# Nanobody variants against a Pseudacidovorax helix-turn-helix protein

The surface this nanobody covers combines a helical face, rich in alanine and leucine, with a neighbouring stretch of loop. It belongs to a helix-turn-helix protein from Pseudacidovorax, and the sequence shown may be a single domain of it.

Target: MAQGKRISTDIGDDALHTIQTLGAAAKAARLAAGEGQAAAAARLGVHVQTIGRIESGEPGVSVGHMVGLLALYGIGVQPQPPQDR

Starting nanobody: QVQLVETGGGLVQPGGSLRLSCTASGFTFSSYTMNWVRQAPGKGLEWLSGIYGKGLLLSYADSVKGRFTISRDNAKNTLYLQMNSLQPDDTAVYFCAREDKPGTFLRGRGAAYWGQGTQVTVSS

Folding the sequences together gives this model.
Amino acid sequence: MAQGKRISTDIGDDALHTIQTLGAAAKAARLAAGEGQAAAAARLGVHVQTIGRIESGEPGVSVGHMVGLLALYGIGVQPQPPQDR
Amino acid sequence: QVQLVETGGGLVQPGGSLRLSCTASGFTFSSYTMNWVRQAPGKGLEWLSGIYGKGLLLSYADSVKGRFTISRDNAKNTLYLQMNSLQPDDTAVYFCAREDKPGTFLRGRGAAYWGQGTQVTVSS
């Protein structure tokens, strides 16, 4: 349930949490590789601010850039069908 | 208090398959990335695969990509490794490992809790 959030699209809490999870995983992988945001930006072909927005999980970031950043560090995204509840 | 128990190892012929299980207790299983790691005779530890707490993210070492499949069942507190096309070089003790902190995904870096391991032997 979204509470008090500024969102550019109609996005719920679960979707926002998913985006933040992806961003946090990308950040952890970049740091583990010893790579700065500017280097990651160069490899992905984006501005450095885009890396920061991806890693913080801003909902307006390109899904292609999010998945691309994860792929730079060998992380696959696997859609999960609803199975709990 | 954290317990990880691997089962499913055994003797198998080259080309064969095995499914390993790791039953977890003593922590909120779904909050932690879990990893499989192996140690072949006379060698160091080799990270094989990791899977995020809710299963969304996963990764494989190049040596096992396409042959091994990691999965988890959070309702049963169980981690799995389906191993296909096994070869003699896959002979090792296989360990289930939990990352130190919840919510991280470090591809084996930061694994802090380990099971006792299960022996897999691939021999013709």

All structures and outcomes here are computed, and none has been checked by experiment. Residues are numbered sequentially along each chain, without an antibody numbering scheme. Each mutant is made from the current lead, the best nanobody so far, and compared with it.

## 1. What does G55N + R109W do to the starting design?

The mutant scores below the start, which remains the current lead. It adds an amide to CDR2 and replaces a CDR3 charge with an aromatic ring. Neither design has a reliable pose, so contacts cannot explain the difference.

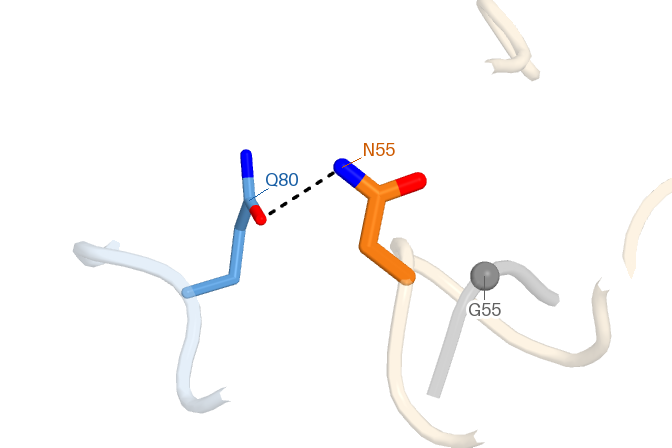
G55N near target Q80, with the old side chain in gray, the new one in orange and target residues in blue. In every panel, a dashed line is a polar contact in that particular model; some don't hold up in repeat predictions, and the text doesn't count them.

## 2. How does Y52S + G103D compare?

It is predicted to bind far better and becomes the current lead, now with a well-defined pose. In CDR3, D103 rests against target H17 and hydrogen-bonds to it, a natural pairing of carboxylate and histidine. S52 in CDR2 makes no lasting target contact, though removing tyrosine may relieve crowding. Either edit could account for the gain.

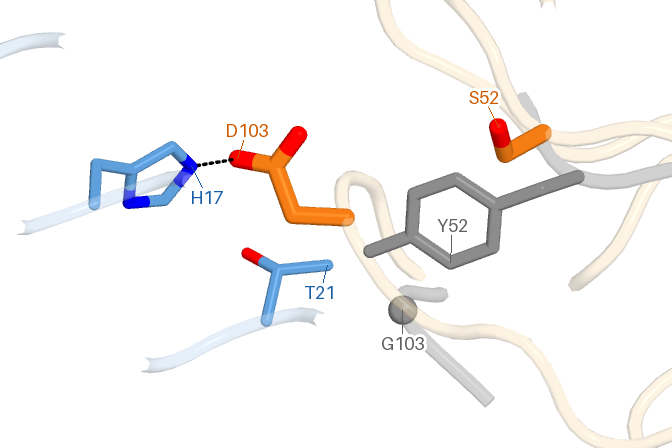
Y52S + G103D with target H17 and T21.

## 3. What follows from L58N + F105S?

Predicted binding is far worse. In the current lead, L58 pairs its backbone with that of target G76 and leans on target Q78, while F105 covers target A25 and I75. With both side chains polar, no reliable pose remains, plausibly because nonpolar packing is lost.

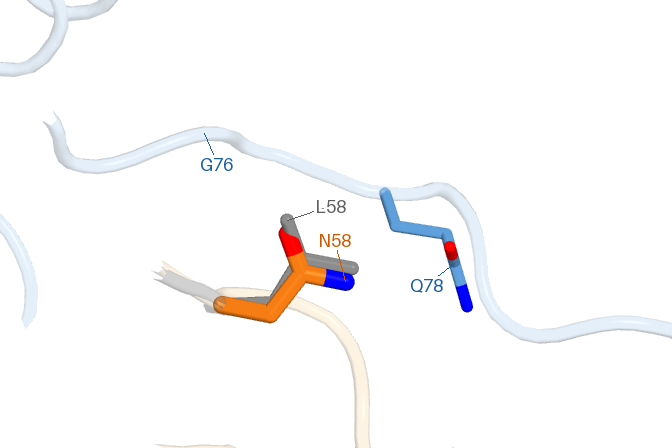
L58N laid onto the earlier pose, beside target G76 and Q78.

## 4. Where does G55L + R109Y rank?

It scores far below the current lead and cannot be placed reliably. Beforehand, G55 grazes target Q78 and R109 lies against target A32. Leucine may restrict a turn that glycine allows, or a rigid ring may fit less well than arginine's flexible chain.

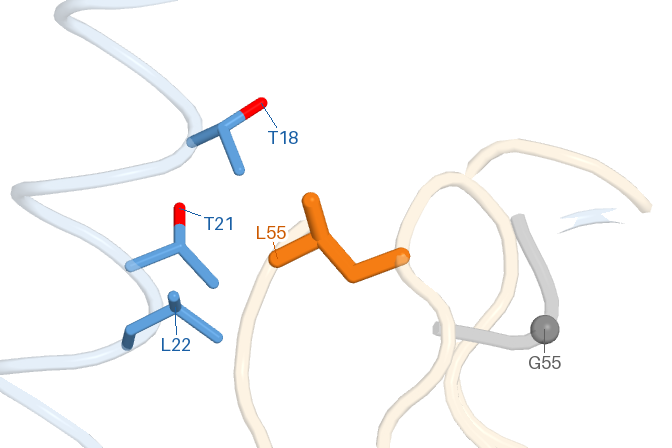
G55L laid onto the earlier pose, with target T18, T21 and L22.

## 5. What happens with L57K + R109Q?

This mutant is predicted to bind far worse, and its pose is uncertain. L57 of the current lead sits against target L22 and I75, a hydrophobic patch where lysine's charge is probably costly. Glutamine also shortens the side chain facing target A32, so the blame may be shared.

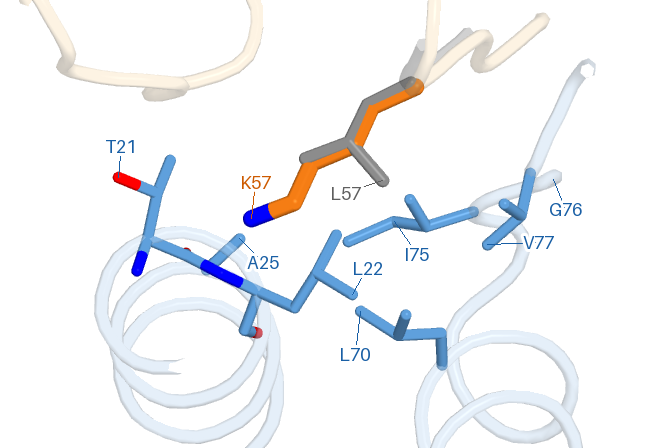
L57K laid onto the earlier pose, among target residues including L22, A25 and I75.

## 6. How does K54N + L56I fare?

It scores above the current lead, and both CDR2 edits carry forward. K54 only brushes target Q80, and the shorter, neutral N54 brushes Q80 and P81. I56 keeps the backbone hydrogen bond with target Q78, but its packing moves from target L22 and V77 to Q80. Beta-branched isoleucine may favor the extended backbone this pairing needs, although its effect is not isolated.

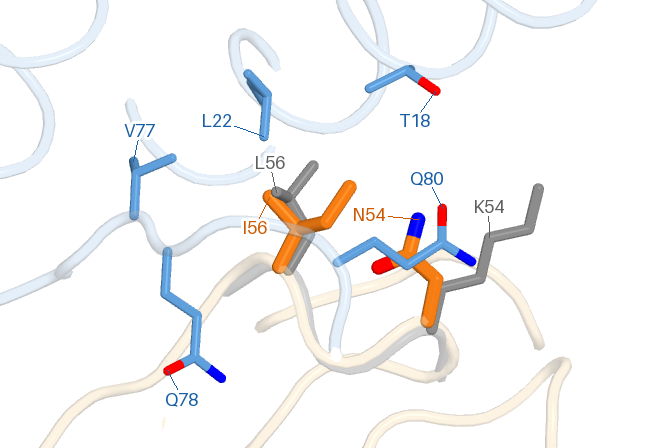
K54N + L56I with target L22, V77, Q78 and Q80.

## 7. What is the effect of G55S + L57M?

Predicted binding improves, making this the current lead. S55 retains the backbone hydrogen bond to target Q78 that glycine now makes, and also meets target P81. M57 keeps leucine's contacts with target L22 and I75 and reaches A25, suggesting that its flexible chain fills the patch more fully. The pair gains even though binder L58 stops packing against target G76 and binder F105 leaves target A25.

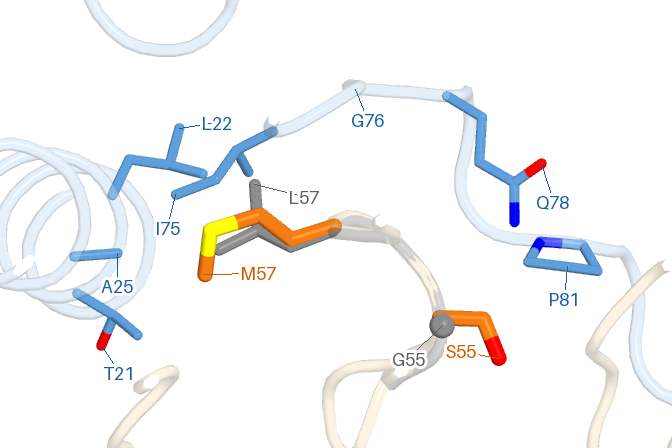
G55S + L57M with target L22, A25, I75, Q78 and P81.

## 8. What does L58V + R107G change?

The mutant is predicted to bind worse. V58 preserves the backbone pairing with target G76 and packs against G76 and Q78. In CDR3, glycine gives up arginine's hydrogen bond to the target G74 backbone and its contact with target I75, which seems the likelier cause.

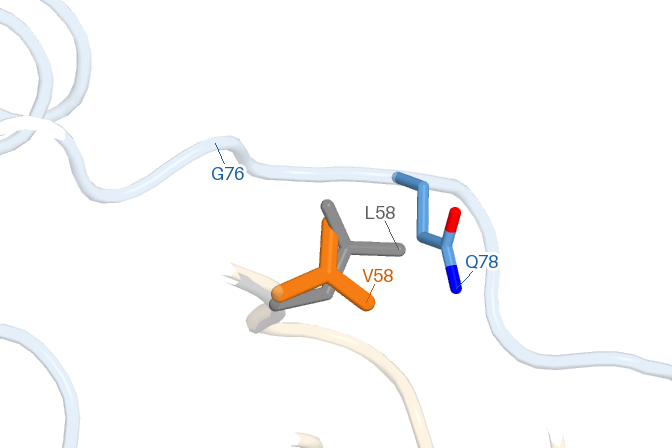
L58V beside target G76 and Q78.

## 9. How does L58H + R109M score?

It scores far below the current lead. H58 still pairs with target G76, and M109 still meets target A32. Elsewhere, binder S55 and I56 lose their packing against target P81 and Q80, while binder F105 regains target A25. CDR2 may have shifted, but the contacts hardly explain so large a drop.

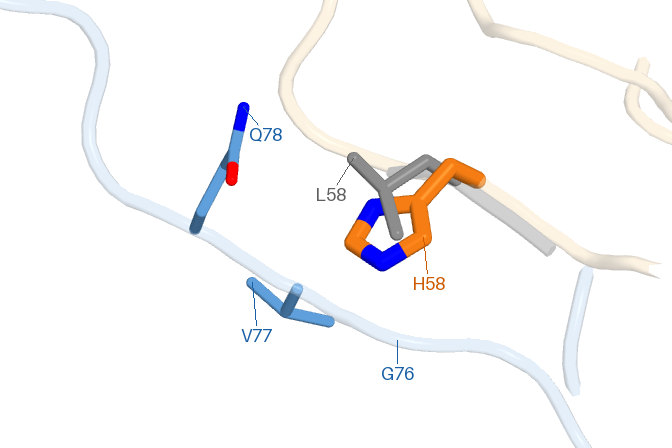
L58H with target G76, V77 and Q78.

## 10. What comes of I56Y + D103L?

Binding is predicted to be far worse, with no dependable pose. Leucine cannot reproduce aspartate's hydrogen bond to target H17, and tyrosine adds bulk where I56 lies along target Q78 and Q80. Either could unsettle the interface.

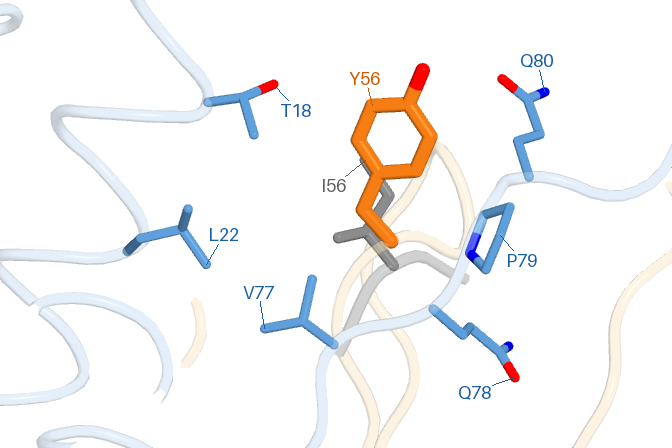
I56Y with target T18, L22 and V77 through Q80.

## 11. Where does S55G + F105V land?

It lands far below the current lead, and its placement is uncertain. Glycine removes the serine side chain next to target P81, and valine has less reach than the phenylalanine on target I75. Earlier leads hold a pose with G55, which casts more suspicion on F105V.

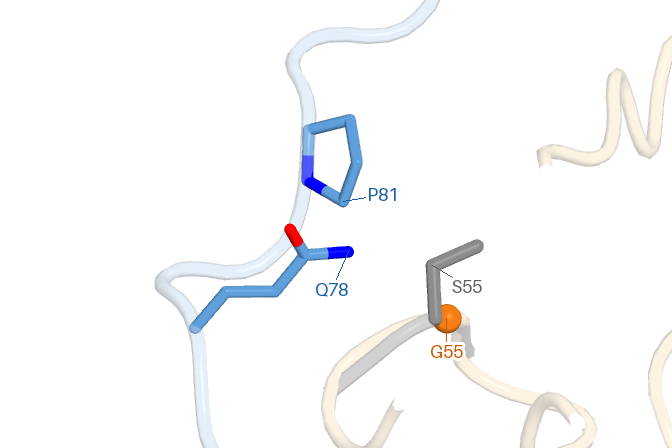
S55G laid onto the earlier pose, near target Q78 and P81.

## 12. What does L106F + R109E do?

This CDR3 pair is predicted to bind worse. F106 settles against target A28, which leucine only grazes, but E109 keeps little of arginine's contact with target A32. Binder S59 also loses its hydrogen bond to the target G74 backbone, while binder F105 gains target A25. The added packing apparently fails to offset the losses.

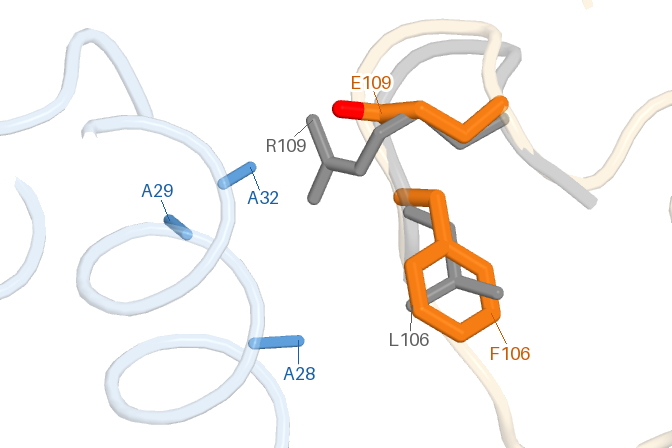
L106F + R109E with target A28, A29 and A32.

## 13. How does M57L + L58I compare?

It scores below the current lead. L57 holds target L22 and I75 but loses A25, which binder F105 picks up. I58 keeps the backbone pairing and lies against target G76 and Q78. This fits a preference for methionine's reach at 57, without isolating it.

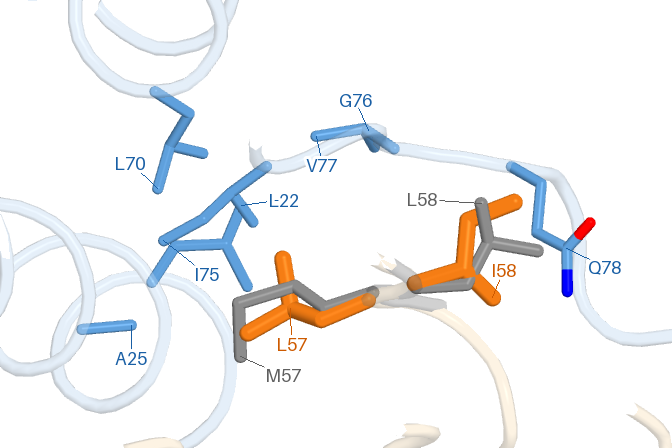
M57L + L58I with target L22, A25, I75, G76 and Q78.

## 14. What happens with I56S + D103N?

The mutant is predicted to bind far worse and has no trustworthy pose. Serine removes most of the side chain that meets target Q80. Asparagine could still hydrogen-bond to target H17 but lacks aspartate's charge, so either bulk at 56 or charge at 103 may matter.

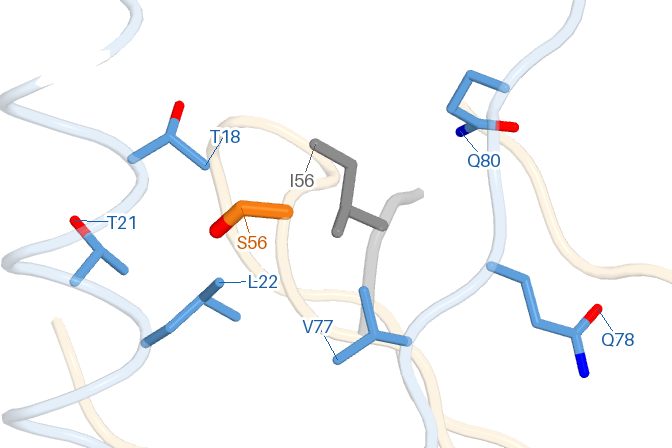
I56S with target L22, V77, Q78 and Q80.

## 15. How does I56Y + R107W fare?

It scores far below the current lead. Y56 keeps its contacts with target Q78 and Q80 and adds T18. W107 stays on target I75 but loses the hydrogen bond to G74. Binder L58 and F105 gain packing, yet binder D103 leaves target H17 and binder S55 no longer rests on target P81. The large rings may displace these anchors.

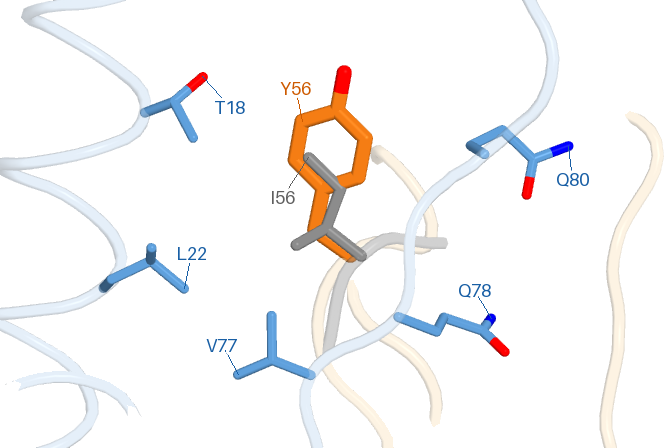
I56Y with target T18, L22, V77, Q78 and Q80.

## 16. What follows from S55G + L58T?

Predicted binding is far worse, and no clear pose emerges. The edits flank the CDR2 segment that hydrogen-bonds to target G76 and Q78. A flexible glycine at one end and a smaller, polar threonine at the other may together loosen it.

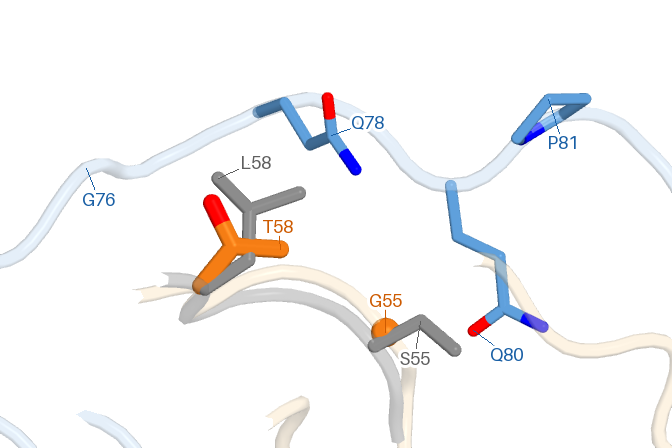
S55G + L58T with target G76, Q78, Q80 and P81.

## 17. Where does M57T + F105Q rank?

It scores far below the current lead and cannot be positioned reliably. M57 and F105 both cover target I75, and M57 also reaches target L22 and A25. Polar replacements probably suit this hydrophobic surface poorly.

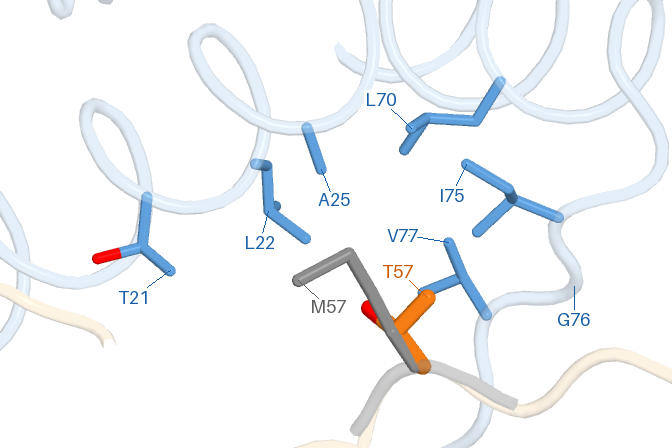
M57T laid onto the earlier pose, among target residues including L22, A25 and I75.

## The best design and what the target wants

Mutant 7 is the best overall, carrying Y52S + K54N + G55S + L56I + L57M + G103D. It scores far above the start, and its interface is predicted with confidence.

Final nanobody: QVQLVETGGGLVQPGGSLRLSCTASGFTFSSYTMNWVRQAPGKGLEWLSGISGNSIMLSYADSVKGRFTISRDNAKNTLYLQMNSLQPDDTAVYFCAREDKPDTFLRGRGAAYWGQGTQVTVSS

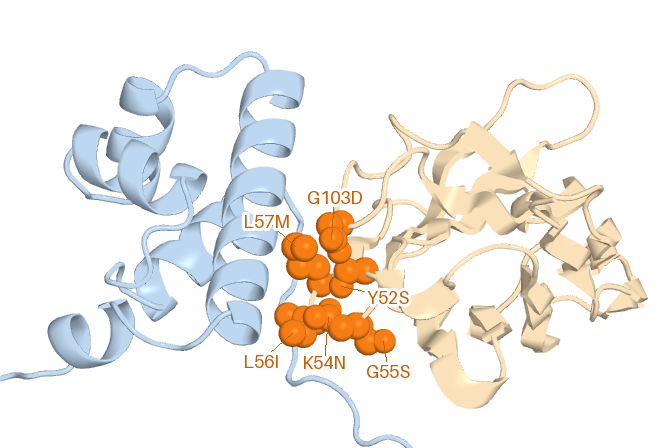
The final complex, with the target in pale blue, the binder in pale orange and side chains that differ from the start as orange spheres.

The predictions favor a CDR2 that runs along the target's loop, with the backbones of binder I56 and L58 pairing with target Q78 and G76. They favor a small serine at 55 beside target P81, aliphatic side chains at 56 and 58, and a long, flexible nonpolar residue at 57 over target L22, A25 and I75. Binder S59 adds a hydrogen bond to the target G74 backbone.

In CDR3, they favor aspartate at 103 for target H17, phenylalanine at 105 for target I75, arginine at 107 for target G74 and I75, and arginine at 109 against target A32.

Because the edits come in pairs, these single-position preferences are inferences. With that caution, the predictions argue against polar residues at 57, 58 and 105, against tyrosine or serine at 56, and against gaining packing at the cost of hydrogen bonds to target H17 and G74.